# A nanobody against Bifidobacterium pseudolongum single-stranded DNA-binding protein

The binder covers a patch of strands, a neighbouring helix and adjoining loops on the single-stranded DNA-binding protein of Bifidobacterium pseudolongum. All structures and outcomes here are computed, not measured, and real binding may differ.

Target: MAVMDNKERKVWLSGTLSEDAIVTAGYGGRKTLRLVIKPHGADQAVEAVSHHMAMAQQVELCRPRIGNDVMLYGSIRRDDDTGKVFIDPRVIAFDAICADGDGA

Starting nanobody: EVQLVESGGGVVQPGGSLRLSCAASGSISSSDAFAWYRQAPGKQRELVALIAGDGAIYSADSVKGRFTISRVNAKDTVYLQMNSLRPEDTALYYCYMQEDSEDPGRFYWGQGTLVTVSS

In silico complex, binder last:
Amino acid sequence: MAVMDNKERKVWLSGTLSEDAIVTAGYGGRKTLRLVIKPHGADQAVEAVSHHMAMAQQVELCRPRIGNDVMLYGSIRRDDDTGKVFIDPRVIAFDAICADGDGA
Amino acid sequence: EVQLVESGGGVVQPGGSLRLSCAASGSISSSDAFAWYRQAPGKQRELVALIAGDGAIYSADSVKGRFTISRVNAKDTVYLQMNSLRPEDTALYYCYMQEDSEDPGRFYWGQGTLVTVSS
């Protein structure tokens, strides 16, 4: 008898940024990354939000802007306060603008 | 420190096939993500395909069904199988690696391998 696993649901999202990417600093130096993406073939934009420091730092280095292509891989989540659905990204890939991140 | 070295580029006729290889060396984790980008003359570098650490694969619409990214398990080599090549696929192809974002993540680029599709 197979048992249904409760695996974290992850999705690919590709689209274009509807706004310049935003990294904000909060209390205690915590950074929040926010992206607004219009998925290819969709009518409405979707938010991606991450509180992960490394993700925010990569975006700060890449400085992606409105109109840039972006691809995300991550989990679909719902904000308990607003009911809005957003992506919690695990992988972010931007077109061409991150060329100088050599890992030094 | 990570180095990425691409190989397999060359000149091929429309409709032909090529397989690109990316050999990664250094501190590589199975959770790292790899991608292929390309840059055609006069254009910005664009994402072609990506493979996440858990094996999930993304391909750009322009190459979907024709190009396949793959990674050999427990090896530090990533491939891009390119079939049904078109002149529009002519570009310098770059390997890209993104470290898992658990810590200050880094990303790395290879030097590129040239693919020319012409009759």

Numbering is sequential along each chain, without an antibody scheme. Replacements are always in the binder, and the residues they touch are the target's. Each mutant is built on the baseline, the best design so far, and compared with it.

## CDR2 on the strands, CDR3 near His52 and Arg90 of the target

The first mutant combines Ala56Ser, Tyr58Ala, Asp100Tyr and Phe107Leu. Ala56 packs against the target's Trp12 and Tyr73, Tyr58 against Trp12 and Met71, and Phe107 against Leu61 and Gly101, while Asp100 forms a salt bridge with Arg90. Per the model, the set probably enhances recognition, and it becomes the baseline. Ser56 adds a hydrogen bond to Trp12, Ala58 keeps both partners, and Leu107 meets Gln58. Tyr100 lies against Arg90 and His52, with a backbone hydrogen bond to the latter. Binder Leu47 and Leu50 also reach Ala93. The added packing may outweigh the lost salt bridge, though no replacement is tested alone.

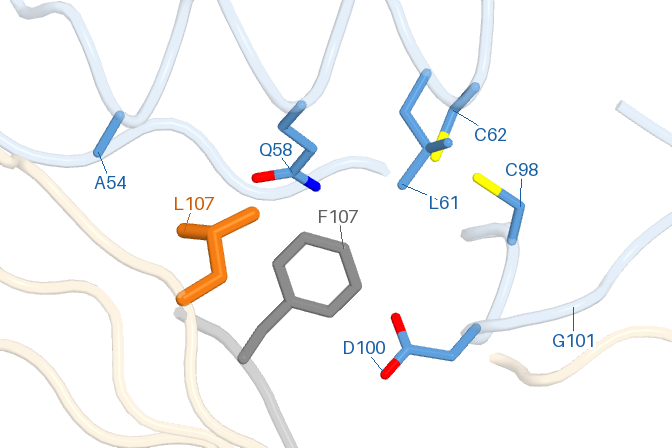
Phe107Leu near target Gln58, Leu61 and Gly101, with the old side chain gray, the new one orange and target residues blue. Dashes in these pictures mark polar contacts in a single prediction; only those that persist from model to model count as bonds in the text.

Ala33Val, Asp54Ser, Ser56Lys and Tyr100Glu alter the contact with target Val91, the hydrogen bonds to Tyr73 and Trp12, and the packing on His52 and Arg90, respectively. Introduced together, they are a major setback for predicted binding. The model cannot place the mutant reliably, perhaps because several anchors change at once.

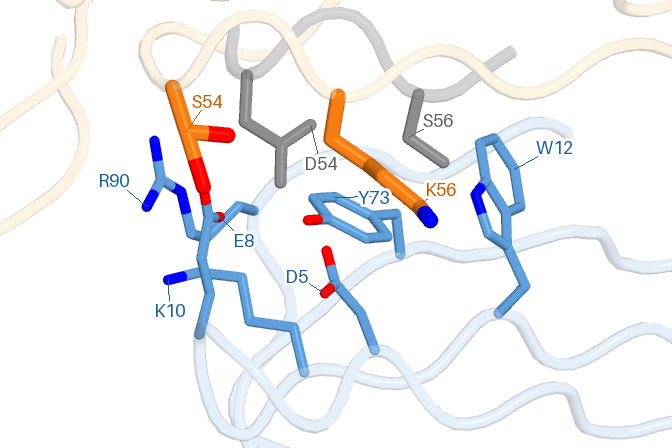
Ser56Lys and Asp54Ser near target Lys10, Trp12 and Tyr73.

Ala52Val and Asp54Val change two neighbours of target Tyr73, and come with Ile57Thr, at a backbone bond to Trp12, and Tyr100Val, beside His52 and Arg90. Carrying them, the modelled complex appears far less stable than the baseline. No dependable arrangement emerges. Valine cannot reproduce the side-chain hydrogen bond of Asp54, which may contribute.

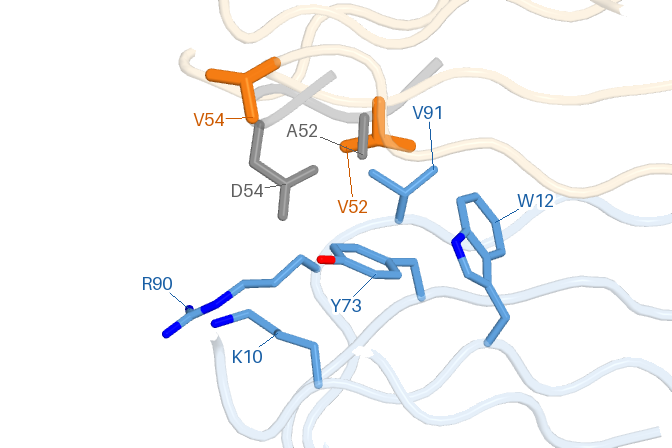
Ala52Val and Asp54Val near target Trp12 and Tyr73.

Ala33Val, Ala58Gly, Tyr100Asp and Ser101Asp follow. Ala33 touches target Val91, Ala58 touches Trp12 and Met71, Tyr100 covers His52 and Arg90, and Ser101 has no steady partner. Per the model, recognition is probably severely impaired. The binder's position is uncertain; losing both the methyl at 58 and the ring at 100 plausibly costs packing.

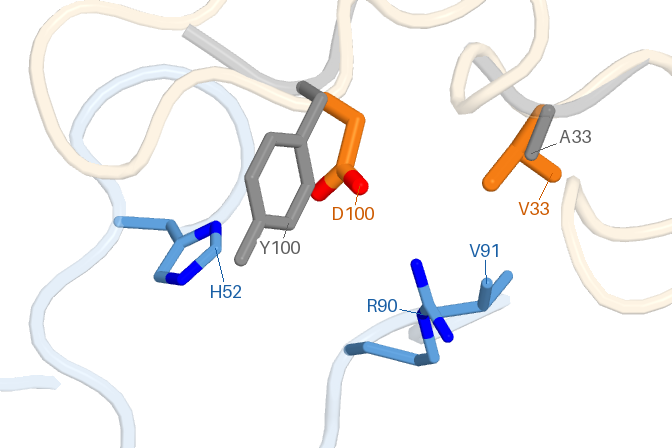
Tyr100Asp and Ala33Val, overlaid on the earlier pose, with target His52, Arg90 and Val91.

Ser56Trp and Ala58Val enlarge two residues lying on target Trp12. They are joined by Tyr100Asn, at His52 and Arg90, and Glu102Ser, which only grazes His51 to Met53. In this binder, the combination is a large setback for expected binding. With no trustworthy structure, crowding around Trp12 is only a guess.

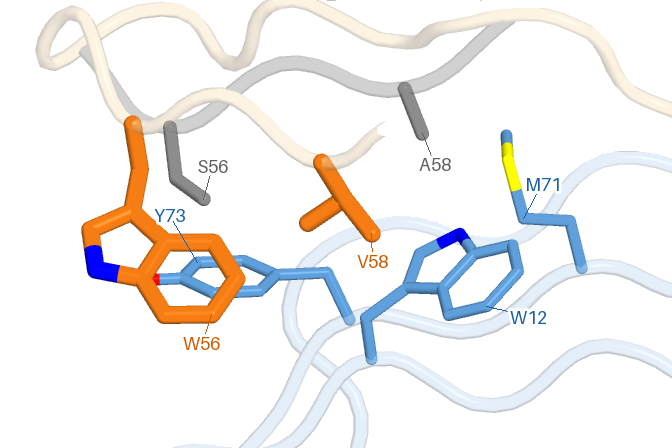
Ser56Trp and Ala58Val with target Trp12, Met71 and Tyr73.

## The CDR2 backbone and the CDR3 tip

Ile57Pro, Ser59Leu, Asp103Thr and Pro104Asp come next. Ile57 makes a backbone hydrogen bond to target Trp12, Ser59 brushes Met71, and the other two have no steady contact. Carrying these, the predicted complex appears far more stable, and the mutant becomes the baseline. Pro57 keeps the bond, while Leu59, Thr103 and Asp104 touch the target only lightly. The gains lie elsewhere: binder Gln98 packs against Gln58, and Glu99 and Gly105 form backbone hydrogen bonds to Gln58 and Gln57, respectively. Leu47 leaves Ala93, and Ser56 keeps its bond to Trp12 but not its packing. Since proline restricts backbone shape, adding one may steady CDR2 and removing another may let CDR3 settle against the helix.

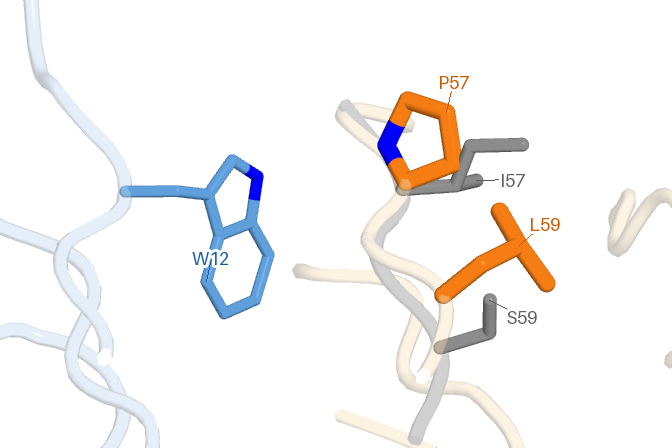
Ile57Pro and Ser59Leu with target Trp12.

Ala52Phe, Ser56Ala, Ala58Tyr and Tyr100Asp affect the CDR2 contacts with target Tyr73, Trp12 and Met71, and a ring that now hydrogen-bonds to His52 and packs against His52, Ala54, Met55 and Arg90. Per the model, they probably impair recognition greatly. Phe52 reaches Trp12, Tyr73 and Val91, and Asp100 pairs with Arg90, but the binder shifts. Asp54 loses Tyr73, Pro57 loses its bond to Trp12, and Ala56 hardly reaches Trp12. The added bulk may displace CDR2.

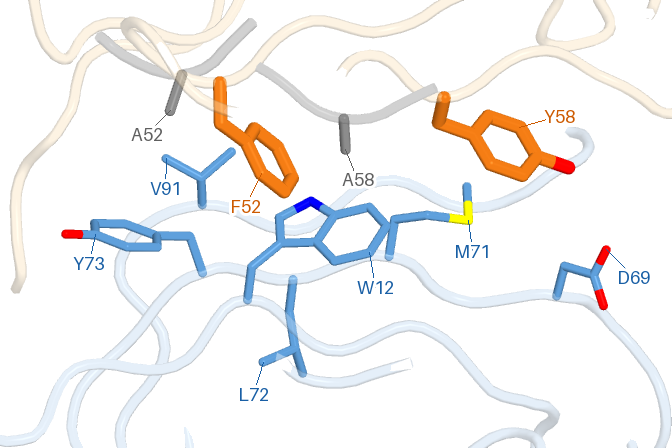
Ala52Phe and Ala58Tyr with target Trp12, Met71, Tyr73 and Val91.

Asp54Leu, Tyr100Glu, Glu102Asn and Leu107Ser replace, in order, the hydrogen-bond partners of target Tyr73 and His52, a residue skimming His52 and Met53, and a leucine resting on Gln58, Leu61 and Cys98. Together they are a severe setback for predicted binding. The model settles on no clear placement. Serine is probably too small and polar to substitute for the leucine's packing.

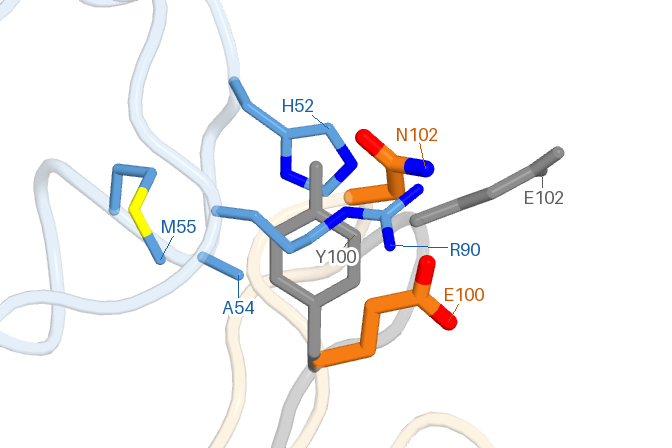
Tyr100Glu and Glu102Asn, overlaid on the earlier pose, with target His52, Ala54, Met55 and Arg90.

Ala33Leu, Ala52Pro, Ser56Phe and Gly105Ser enlarge small residues that contact target Val91, Tyr73, Trp12 and Gln57, respectively. With them, the computed complex appears much less stable than the baseline. No reliable docking results, so a shortage of room at these sites remains conjecture.

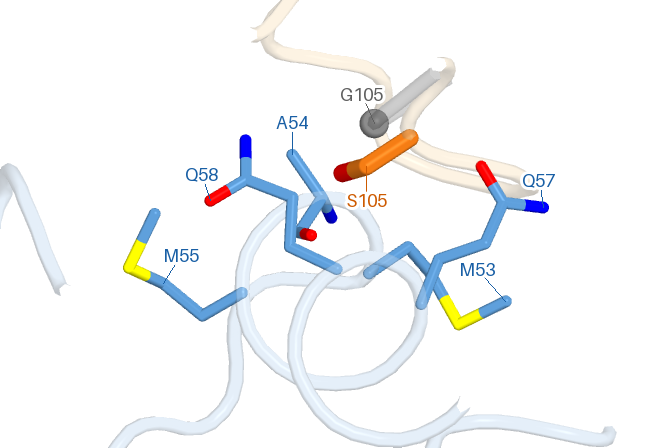
Gly105Ser, overlaid on the earlier pose, with target Ala54, Gln57 and Gln58.

Leu50Tyr, Asp54Asn, Ser56Asp and Pro57Val all fall in CDR2. Leu50 lies on target Trp12, Met71 and Ala93, Asp54 hydrogen-bonds to Tyr73, and Ser56 and Pro57 to Trp12. Per the model, recognition probably suffers heavily. The pose is unresolved; a larger ring and a new charge may fit poorly on this mostly nonpolar patch.

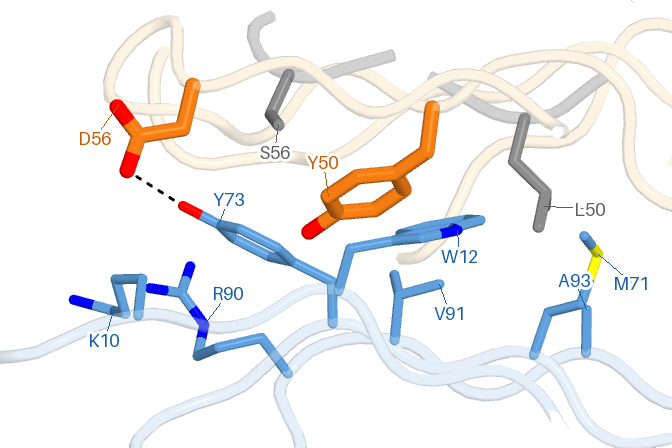
Leu50Tyr and Ser56Asp with target Trp12, Met71, Tyr73 and Ala93.

## CDR3 along the helix, with its CDR2 partners

Ala58Tyr, Tyr100Asp, Asp104Pro and Leu107Phe restore starting residues. Ala58 touches target Trp12 and Met71, Tyr100 spans His52 to Arg90, Asp104 brushes Ala54 and Gln57, and Leu107 rests on Gln58, Leu61 and Cys98. Reintroduced here, they are a major setback for modelled binding. Tyr58 adds Ser14, Asp100 regains the Arg90 salt bridge, and binder Ser101 makes a backbone bond to His52. However, Phe107 only skims the helix, and binder Gln98 and Glu99 lose their hold on Gln58. The salt bridge seems not to compensate for a loosened CDR3.

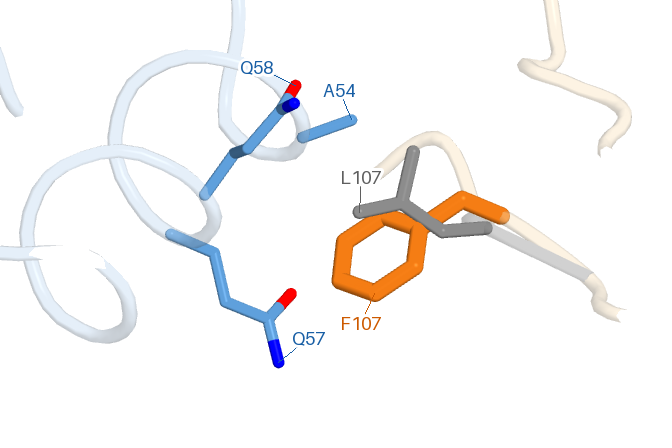
Leu107Phe with target Ala54, Gln57 and Gln58, the old binder overlaid on the new pose.

Asp54Ser and Ser56Phe change the hydrogen-bonding side chains facing target Tyr73 and Trp12, while Asp104Glu and Leu107Met change a light and a firm contact with the helix. Carrying them, the predicted complex appears far less stable. Ser54 moves to Glu8, Phe56 packs against Val3, Asp5 and Trp12 with a backbone bond to Trp12, and Met107 retains only Gln58. Binder Gln98 trades packing for a hydrogen bond to Gln58, and Pro57 and Glu99 lose their backbone bonds. The new contacts apparently do not make up for the old.

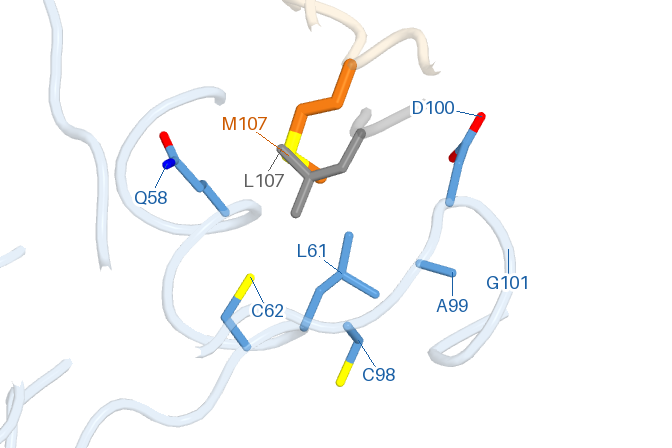
Leu107Met with target Gln58, Leu61 and Cys98.

Asp54Gly and Pro57Ile, at the bonds to target Tyr73 and Trp12, accompany Gln98Met and Leu107Phe, which replace residues packed on Gln58. Binder Gln98 also hydrogen-bonds to the backbone of Ile92. Per the model, recognition is probably much weaker. No convincing placement is found. Glycine and methionine lack the polar side-chain groups of their predecessors, which may matter.

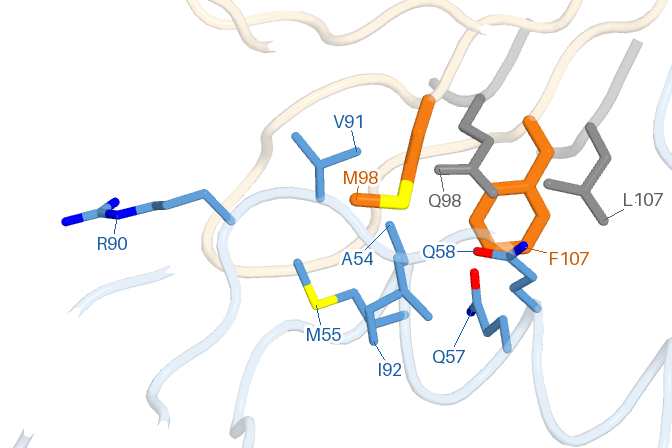
Leu107Phe and Gln98Met with target Gln57, Gln58 and Ile92.

Ala52Phe, Ser56Ala, Ala58Asn and Tyr100Asp revisit the contacts with target Tyr73, Trp12, Met71 and the His52 region. This set is a large setback for expected binding. It differs from the earlier Ala52Phe mutant only at 58, and now no credible pose remains. Asparagine may suit Trp12 and Met71 less well than tyrosine does.

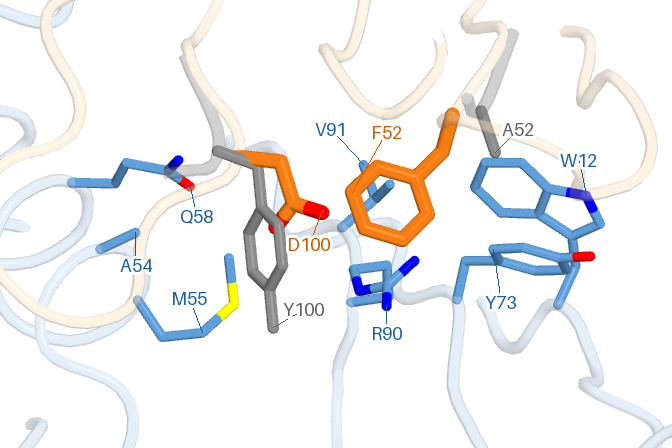
Tyr100Asp and Ala52Phe, overlaid on the earlier pose, with target Trp12, Met55, Tyr73 and Arg90.

Leu50Ser shortens the side chain on target Trp12, Met71 and Ala93. Tyr96Thr, Ser101Gln and Glu102Asp alter faint contacts, the first with Cys62 and Cys98 and the others around His52. Carrying all four, the modelled complex appears far less stable than the baseline. The binder cannot be placed with confidence. Lost hydrophobic packing at 50 is a plausible cause, though not an isolated one.

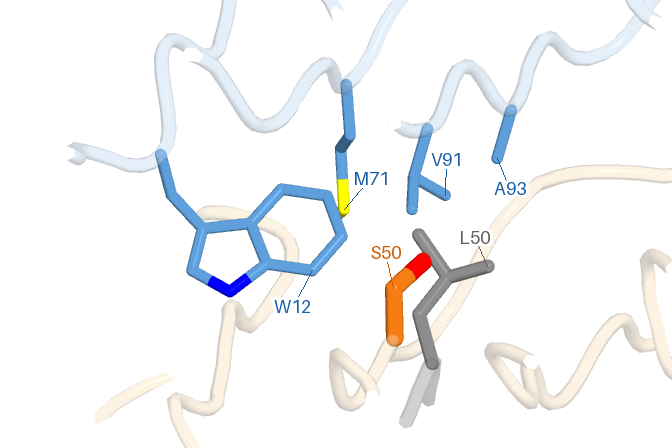
Leu50Ser with target Trp12, Met71 and Ala93.

Ala52Val and Ser56Asn replace neighbours of target Tyr73 and Trp12; Gly105Ser and Leu107Phe replace residues touching Gln57 and Gln58. Per the model, they probably impair recognition sharply. The arrangement is uncertain, leaving no contacts to explain the result.

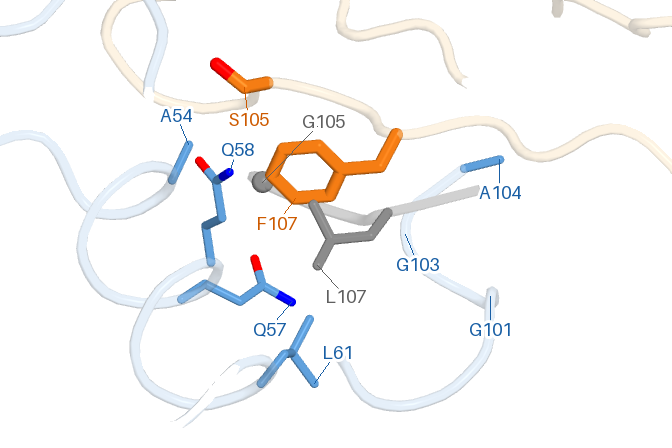
Leu107Phe and Gly105Ser with target Gln57, Gln58 and Leu61.

Ser56Phe, Tyr96His, Gly105Ser and Leu107Met change the bond to target Trp12, a faint contact with Cys62 and Cys98, the backbone bond to Gln57, and the packing on Gln58, Leu61 and Cys98. Introduced together, they are a severe setback for predicted binding. Phe56 packs against Trp12 and Tyr73 without a hydrogen bond, His96 has no steady partner, Ser105 loses the Gln57 bond, and Met107 keeps only Gln58. Binder Gln98 and Glu99 also release Gln58, suggesting that CDR3 no longer fits the helix closely.

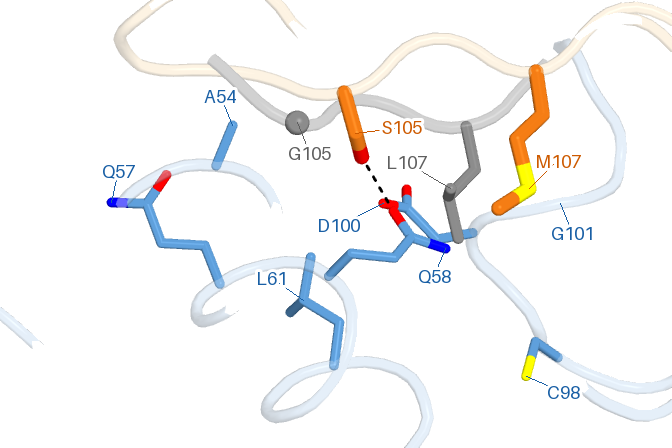
Leu107Met and Gly105Ser with target Gln57, Gln58, Leu61 and Cys98.

Ser56Asn, Tyr100Trp, Glu102Ile and Gly105Tyr replace the hydrogen-bond partners of target Trp12, His52 and Gln57, plus Glu102, which skims His52 and Met53. With these, the computed complex appears much less stable. Asn56 bonds to Trp12 and Tyr73. Trp100 leaves His52 and Arg90 but reaches Gln58 and Val91, and Tyr105 packs along the helix while keeping the Gln57 bond. Binder Gln98, Glu99 and Leu107 lose their contacts with Gln58, so the large rings may displace their own neighbours.

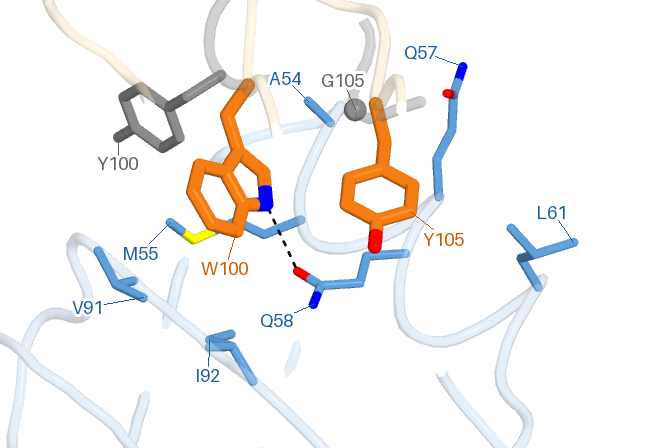
Tyr100Trp and Gly105Tyr with target Ala54, Gln58, Leu61 and Val91.

## The whole interface

The best design carries Ala56Ser, Ile57Pro, Tyr58Ala, Ser59Leu, Asp100Tyr, Asp103Thr, Pro104Asp and Phe107Leu. It is confidently modelled and predicted to bind far better than the start.

Final nanobody: EVQLVESGGGVVQPGGSLRLSCAASGSISSSDAFAWYRQAPGKQRELVALIAGDGSPALADSVKGRFTISRVNAKDTVYLQMNSLRPEDTALYYCYMQEYSETDGRLYWGQGTLVTVSS

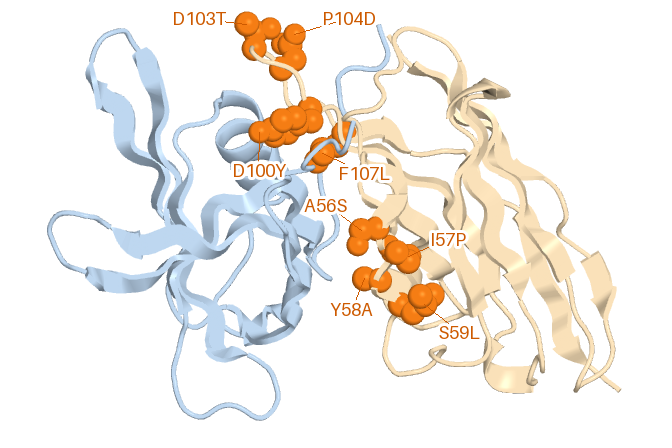
The final complex, with the target pale blue, the binder pale orange and side chains that differ from the start as orange spheres.

On the target's strands, the predictions favor compact binder residues: hydrophobic Leu50 on Trp12, Met71 and Ala93, alanines at 33, 52 and 58, and short hydrogen-bonding side chains, Asp54 for Tyr73 and Ser56 for Trp12. Pro57 holds a backbone bond to Trp12. In the framework, Tyr37 bonds to the backbone of target Phe94, and Arg45 packs against Ile97.

Around the helix, they favor a binder tyrosine at 100 spanning His52, Ala54, Met55 and Arg90, a leucine at 107 against Gln58, Leu61 and Cys98, and a glutamine at 98 for Gln58 and the Ile92 backbone. The loop should let binder Glu99 and Gly105 make their backbone bonds to Gln58 and Gln57.

They disfavor mutants that add bulk at binder positions 33, 52, 56, 58 or 105, return proline to 104, or trade Tyr100 for an acid aimed at target Arg90. Because replacements come in groups, these preferences are inferences about combinations and remain unproven for single residues.